# Side-chain requirements of a minibinder for a response regulator receiver domain

The site on this target, a response regulator receiver domain-containing protein from Alphaproteobacteria, combines a strand, neighboring helices and short loops. A binder has to cover hydrophobic side chains there while accommodating the polar groups among them, which are costly to strip of water without a replacement hydrogen bond.

Target sequence: MLILLVEDEPLILMDVESALIDAGFEVIAASNGEDAVGWIERRGAEIRAVLTDIRLGGRLSGWDVGRHARQTVPTMPVVYVSGDSAGDWTSQGVPSSVMIQKPFAFAQIISAVSLLMNQSDQIGHAPSA

Starting 90-residue minibinder: MSEESKKKRRERLEKLKKLRDRNKENLEKLKEVSSIEDKLKVFKERNIISIQDPELLEKFSDLYQKHVLKFLDVLEEEIEKLEKKAEEEQ

Predicted structure:
């Protein structure tokens, strides 16, 4: 199960990546929004969920990453991570996303990613004609 | 072992204990409630997650409690390991 992890703080990126790998996920790590969008364009069909910090270095924010992910894969699960208030998530977050506020425990991250990926699998499991 | 390494270990031990205590409290507060509305209050008050869909919230609550229990087991083992090292250096 391949996760795109987007976080510009190197130590946080390493810690969350390790936790996801320990939970059994494969991880593509991106340290900015531009690289994240590039990964979505190249490997979007393989990526099962996007986990992104909202404030990223560079021009693109996590909001931009989430929107691009849904433009490329309309059902892409998105989990936002924020150091600020949840206020902007209601208006800026893609539909059916969730948000986790810093500081967080890895149990929150693993549970959110697992939840949304299970929901995506239910949609893909529907009987086809 | 350098004084900087001992300070780093003490700081890590304190971080792990705070993380353990916070997660224990979250689990206890979630076990005290059964309604969707009360669970949402706990998630908001404890800054656990923002979810709008009530069906997702129930499923998250079950997954989160299961993962917290596993996480607490790992934390307790690491805390005990670091405390044993600190005692051996006295």
């Amino acid at each position: 199960m391949l996760i795109l992890l987007v976080e510009d703080e190197p130590l946080i990126l390493m810690d969350v990546e390790s936790a996801l790998i320990d939970a059994g996920f494969e991880v593509i790590a991106a340290s900015n929004g531009e690289d994240a969008v590039g990964w979505i364009e190249r490997r979007g069909a393989e990526i099962r969920a996007v986990l992104t910090d909202i404030r990223l270095g560079g021009r693109l924010s996590g909001w931009d990453v989430g929107r691009h992910a849904r433009q490329t894969v309309p059902t892409m699960p998105v989990v936002y991570v924020s150091g600020d208030s949840a206020g902007d998530w209601t208006s800026q977050g893609v539909p059916s996303s969730v948000m986790i506020q810093k500081p967080f425990a890895f149990a929150q991250i693993i549970s959110a990613v697992s939840l949304l990926m299970n929901q995506s699998d239910q949609i893909g499991h529907a009987p086809s004609a | 072992m350098s004084e900087e390494s001992k300070k780093k270990r003490r700081e890590r031990l304190e971080k792990l204990k705070k993380l353990r205590d916070r997660n224990k409290e979250n689990l206890e507060k979630l076990k005290e409630v059964s309604s969707i509305e009360d669970k949402l209050k706990v998630f908001k008050e404890r800054n656990i997650i923002s979810i709008q869909d009530p069906e997702l919230l129930e499923k998250f609550s079950d997954l989160y409690q299961k993962h917290v229990l596993k996480f607490l087991d790992v934390l307790e083992e690491e805390i005990e390991k670091l405390e044993k090292k600190a005692e051996e250096e006295q």

All structures and binding outcomes here come from prediction, and none from measurement. Each step applies changes to the parent sequence, the best binder design up to that point, and is judged against it. Changes carry forward only where stated.

## Binder helix 3 and the preceding loop

Step 1 is L63->T + Y64->T, in helix 3, where L63 rests on target L115 and Y64 on target A107 and Q108. Predicted affinity falls sharply, and the variant cannot be placed reliably. Threonine is short and a poor helix former, so lost hydrophobic coverage and a less stable helix are both plausible causes.

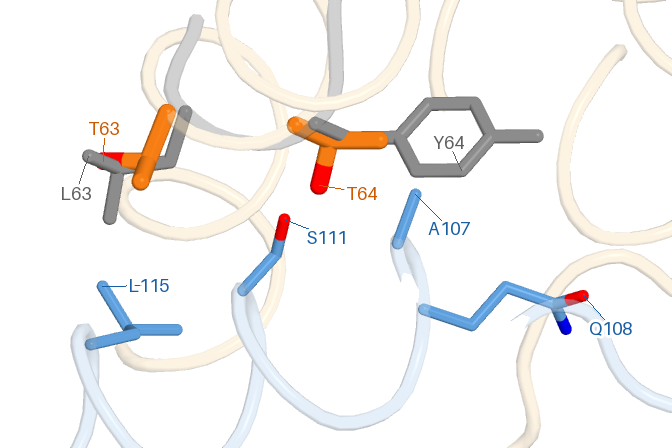
L63->T + Y64->T, overlaid on the parent pose near target A107, Q108, S111 and L115, with old side chains gray, new ones orange and target residues blue. Only one of the repeated predictions is pictured each time, with dashes for its possible hydrogen bonds; the text goes by what most predictions agree on, which may be fewer bonds.

Step 2, I49->W + F60->S, alters a loop residue lying against target V98 and I100 and a helix residue covering target S111, A112 and L115. The calculation strongly disfavors the pair and finds no dependable binding mode. Tryptophan may crowd the target strand, while serine probably leaves the ring's space empty.

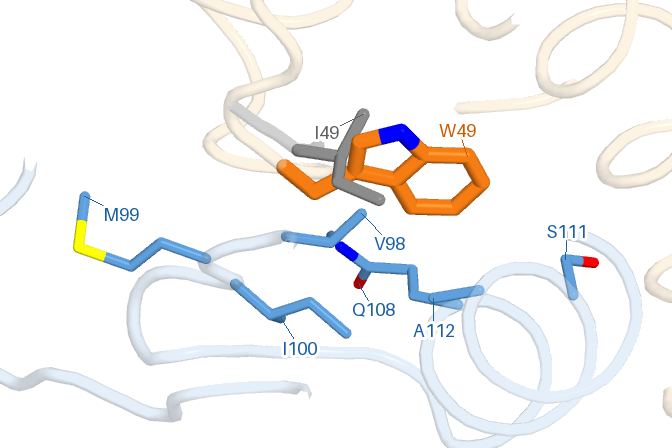
I49->W beside target V98, I100, Q108 and A112.

In step 3, L56->E + F71->V, the original leucine contacts target L115 and Q119, and the phenylalanine grazes target A105. Predicted binding is greatly reduced, leaving the complex ill defined. A charge beside target L115 could be costly, although valine may also weaken the binder helix.

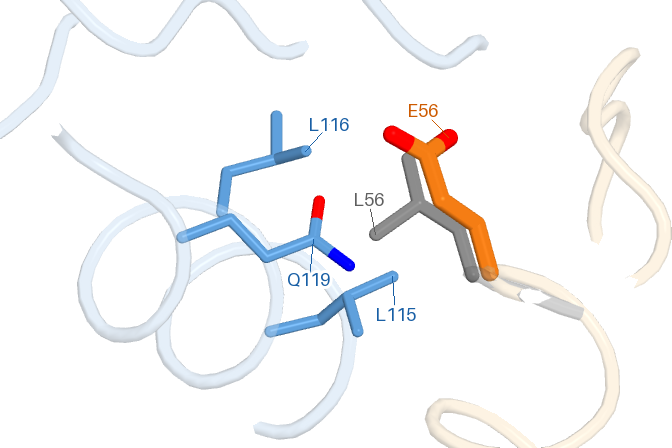
L56->E near target L115, L116 and Q119.

Step 4 makes I48->L + I49->M in the loop, where I48 has a backbone hydrogen bond with target Q108 and I49 meets target V98 and I100. The variant is expected to be a much weaker binder, and its position is uncertain. Both changes remove beta branching, which may help shape this loop.

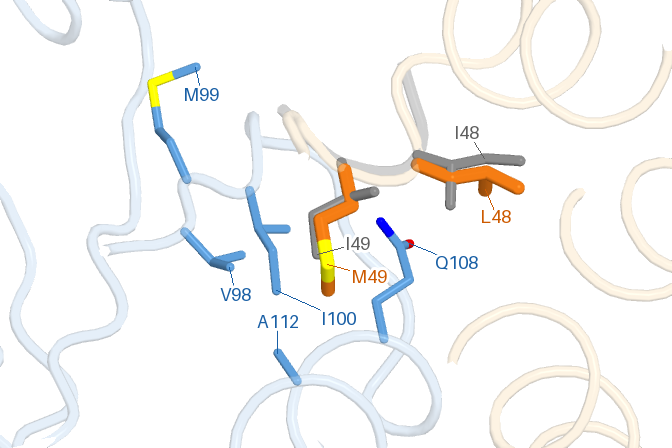
I48->L + I49->M with target V98, M99, I100 and Q108.

Step 5, I48->Y + K59->Y, replaces the same partner of target Q108 along with a lysine lying on target L115. Predicted affinity decreases steeply. No trustworthy pose emerges, so poor accommodation of the large rings is only a conjecture.

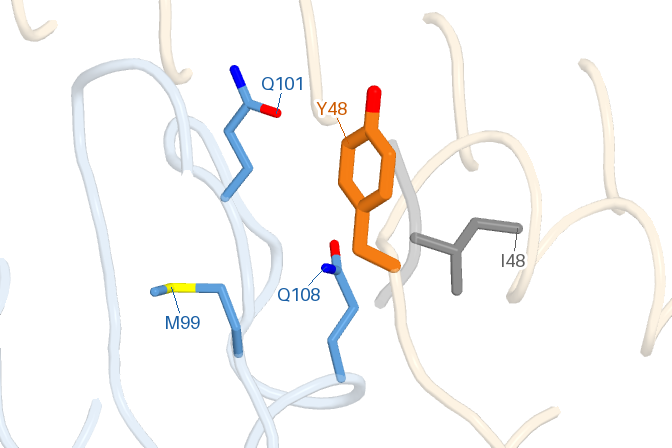
I48->Y near target M99, Q101 and Q108.

Step 6 is N47->Q + K59->L. In the parent sequence, N47 has a backbone hydrogen bond with target Q108, and K59 contacts target L115. Predicted binding is reduced, though less severely than in the preceding steps. Binder L59 keeps the L115 contact, and binder I48 and V68 gain packing against target Q108 and A107, respectively. Binder Q47, however, only brushes target Q101 and Q108, and the lost hydrogen bond may outweigh the added packing.

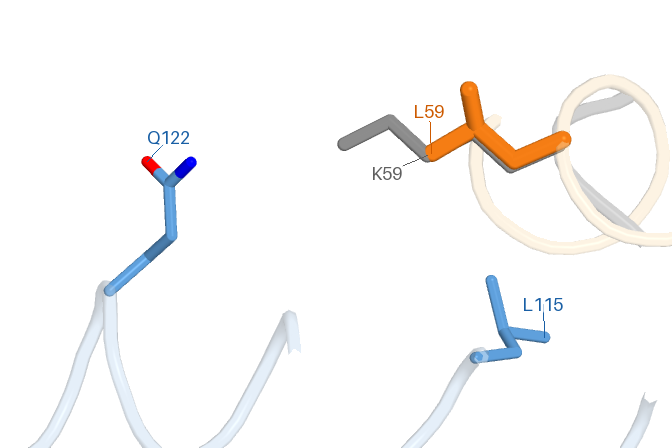
K59->L beside target L115 and Q122.

Step 7, I49->Y + K59->A, changes the residue on target V98 and I100 and the one on target L115. Predicted affinity drops far below that of the parent sequence, with no settled docking arrangement. As with tryptophan, a ring may be too bulky at position 49, and alanine also removes most of the lysine's aliphatic stem.

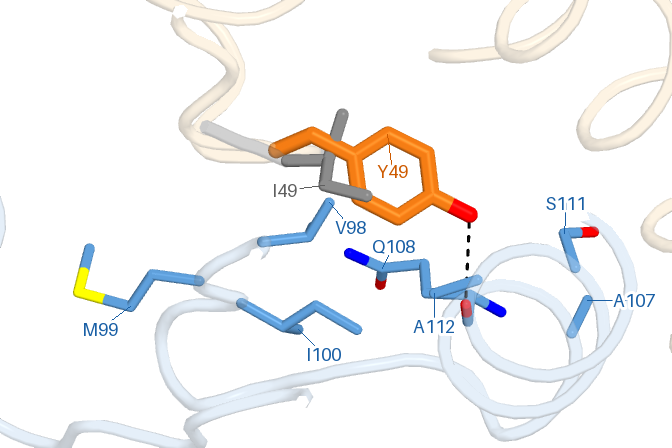
I49->Y among target V98, I100, Q108 and A112.

In step 8, L19->A + I49->V, the helix 1 leucine has only a glancing contact with target A105, while I49 sits on target V98 and I100. Predicted binding is essentially unchanged, and the parent sequence is retained. Binder A19 has no persistent target contact, and V49 lightly touches target V98, M99 and I100. Valine's tolerance despite looser packing suggests that a compact, beta-branched shape matters more here than maximal contact.

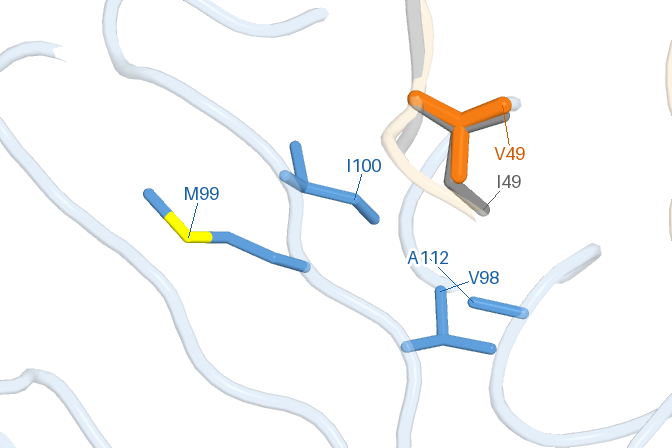
I49->V against target V98, M99, I100 and A112.

Step 9, I51->V + L63->M, modifies residues that contact target V98 and L115, respectively. It is heavily disfavored by the calculation, which yields no reliable complex. Both changes are conservative, and the known contacts do not explain so large an effect.

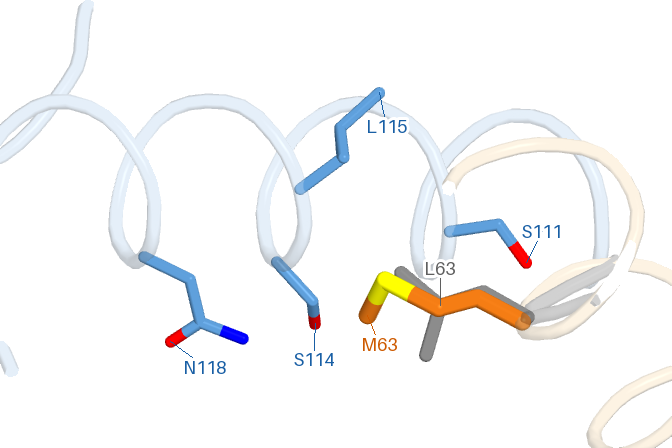
L63->M near target S111, S114, L115 and N118.

Step 10 combines I49->M + K59->V, again at the contacts with target V98 and I100 and with target L115. Predicted affinity falls markedly, and the binder's orientation is unresolved. Flexible methionine may fit the target strand poorly, and valine may suit the binder helix less well than lysine.

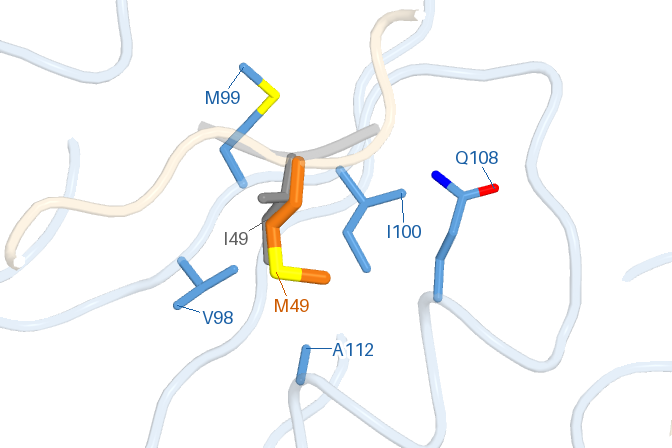
I49->M beside target V98, M99 and I100.

Step 11, I48->K + L63->D, replaces the backbone partner of target Q108 and a leucine resting on target L115. A far weaker binder is expected, with no credible bound geometry. Aspartate against a leucine would carry a desolvation cost, though the lysine's contribution cannot be separated.

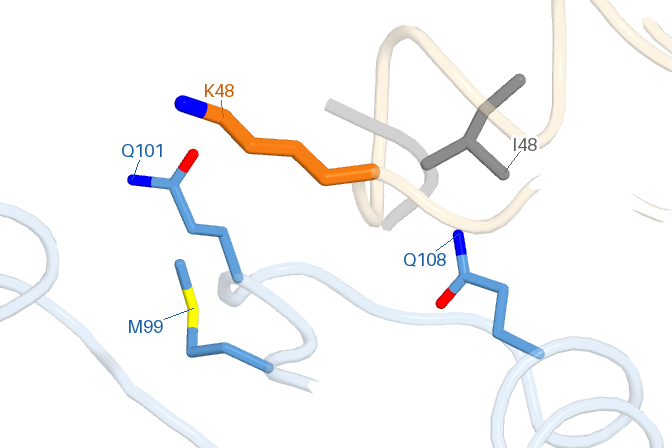
I48->K near target M99, Q101 and Q108.

Step 12 is I49->M + H67->L. Binder I49 contacts target V98 and I100, while H67 lies against target A107, I110 and S111 and hydrogen bonds to that serine. Predicted binding is sharply reduced, and placement is again unreliable. Leucine's side chain cannot hydrogen bond, but methionine at 49 is an equally plausible cause, since every variant carrying it fares badly.

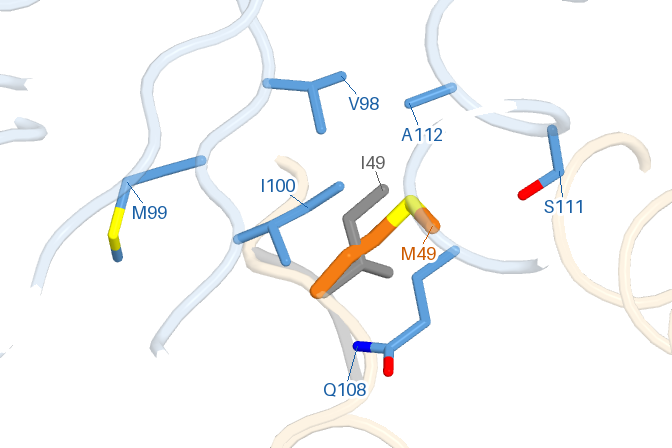
I49->M with target V98, I100, Q108 and S111.

## The surface around target W89 and V98

In step 13, N23->S + Q52->R, the asparagine skims target A105 and the glutamine leans on target W89. Predicted affinity increases, and both changes enter the parent sequence. Binder S23 remains marginal to the interface, whereas R52 lies along target W89 and T90 and hydrogen bonds to the backbone of target W89 and G93. Arginine's reach and its ability to donate to carbonyls offer the likelier explanation, although neither change is tested alone.

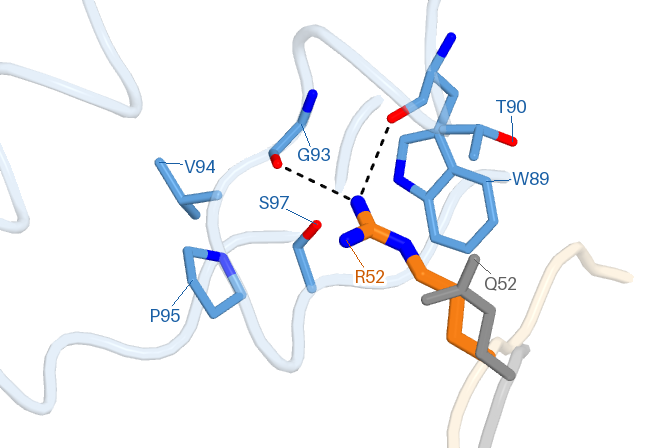
Q52->R near target W89, T90 and G93.

Step 14, I51->H + Y64->H, exchanges the residue on target V98 and the ring over target A107 and Q108. Predicted affinity decreases greatly, and no convincing pose remains. Histidine is probably too polar to replace isoleucine against a valine, and it offers less surface than tyrosine.

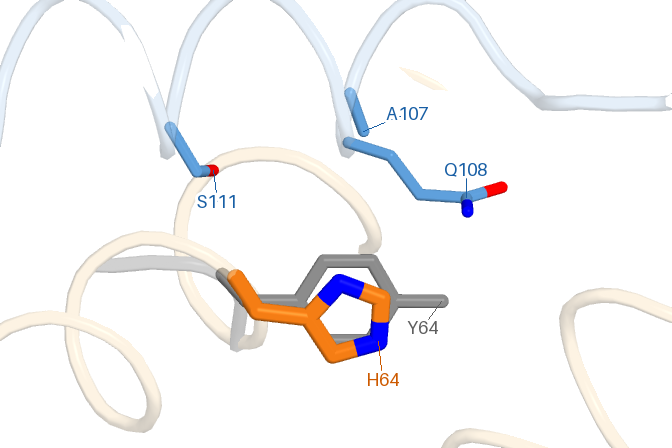
Y64->H, overlaid on the parent pose beside target A107, Q108 and S111.

## The amino end of the target helix and the nearby strand

Step 15 is I36->V + F71->E. Binder I36, in helix 2, makes no lasting target contact, and F71 only grazes target A105, F106 and A107. Predicted affinity rises substantially, and both changes are carried forward. Binder V36 stays out of contact, but E71 settles against those target residues and hydrogen bonds to the backbone of F106 and A107.

These residues begin a target helix, where free backbone NH groups and the positive end of the helix dipole suit a carboxylate. Such capping probably underlies the gain, though an indirect effect of V36 is not excluded. Binder L63 and Y64 also gain backbone hydrogen bonds with target S111, and packing on that serine passes from H67 to L63.

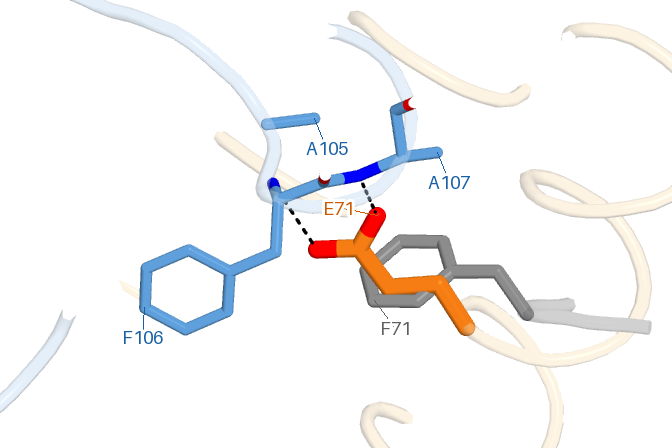
F71->E at target A105, F106 and A107.

Step 16, F60->P + E71->F, replaces the ring covering target S111, A112 and L115 and the glutamate bonded to target F106 and A107. The calculation strongly disfavors this variant and cannot position it with confidence. Phenylalanine cannot cap the target helix, and proline probably distorts the binder helix, so the reversal does not isolate the role of E71.

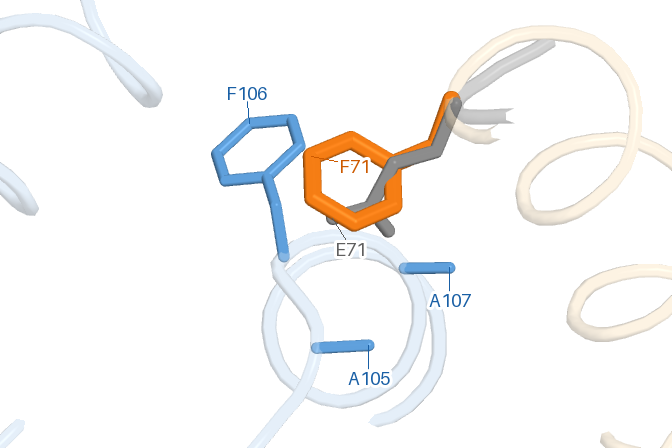
E71->F at target A105, F106 and A107.

Step 17 makes I48->K + S50->P. Binder I48 has its backbone hydrogen bond with target Q108, while S50 touches target W89 and M99 and pairs with the latter backbone to backbone. Predicted binding is greatly reduced, with no well-defined complex. Proline lacks an amide hydrogen and restricts the backbone, so it may break this pairing. Lysine at 48, also present in step 11, could contribute.

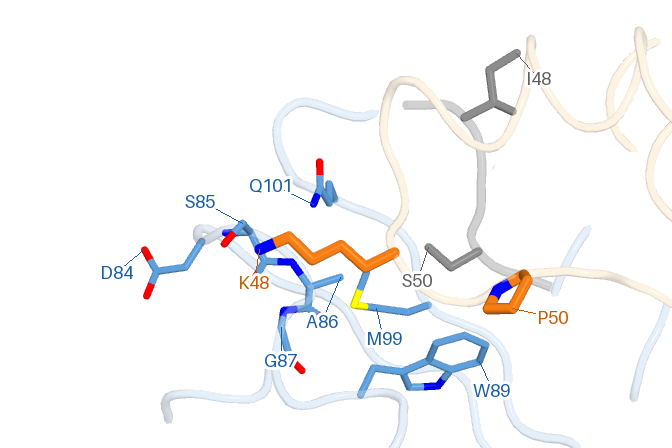
I48->K + S50->P, overlaid on the parent pose near target A86, W89, M99 and Q101.

## The whole interface

The best design is that of step 15, carrying N23->S + I36->V + Q52->R + F71->E. Its interface is confidently modelled, and it is expected to be a much stronger binder than the starting design.

Final sequence: MSEESKKKRRERLEKLKKLRDRSKENLEKLKEVSSVEDKLKVFKERNIISIRDPELLEKFSDLYQKHVLKELDVLEEEIEKLEKKAEEEQ

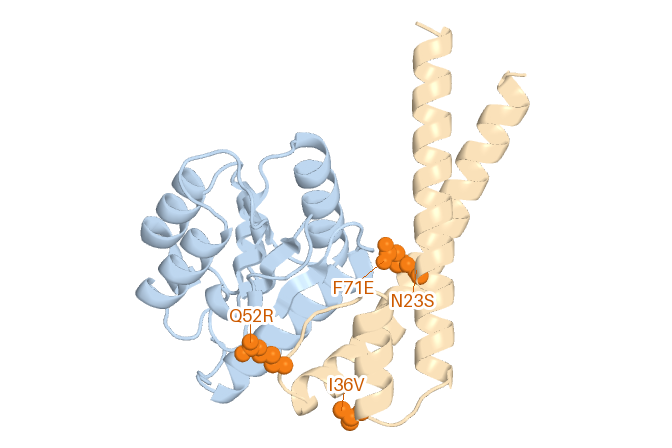
The final complex, with the target pale blue, the binder pale orange and side chains that differ from the start as orange spheres.

The predictions favor a hydrophobic center flanked by polar groups that meet the target backbone, although paired changes make each individual preference an inference. Binder L56, F60, L63 and the stem of K59 surround target L115, while Y64 and H67 cover target A107 and hydrogen bond with target S111. In the binder loop, the favored pattern is isoleucine or valine at 49, isoleucine at 51, and a residue at 50 whose backbone can pair with target M99. Binder R22 and I48 supply hydrogen bonds with target Q108.

At the edges, the predictions favor glutamate at binder position 71 to cap the target helix and arginine at 52 to lie on target W89 and T90, though the arginine's hydrogen bonds do not persist in the final model. They argue against aromatic residues or methionine at binder position 49, small polar or acidic replacements at 56, 60 and 63, and proline in the pairing loop or helix 3.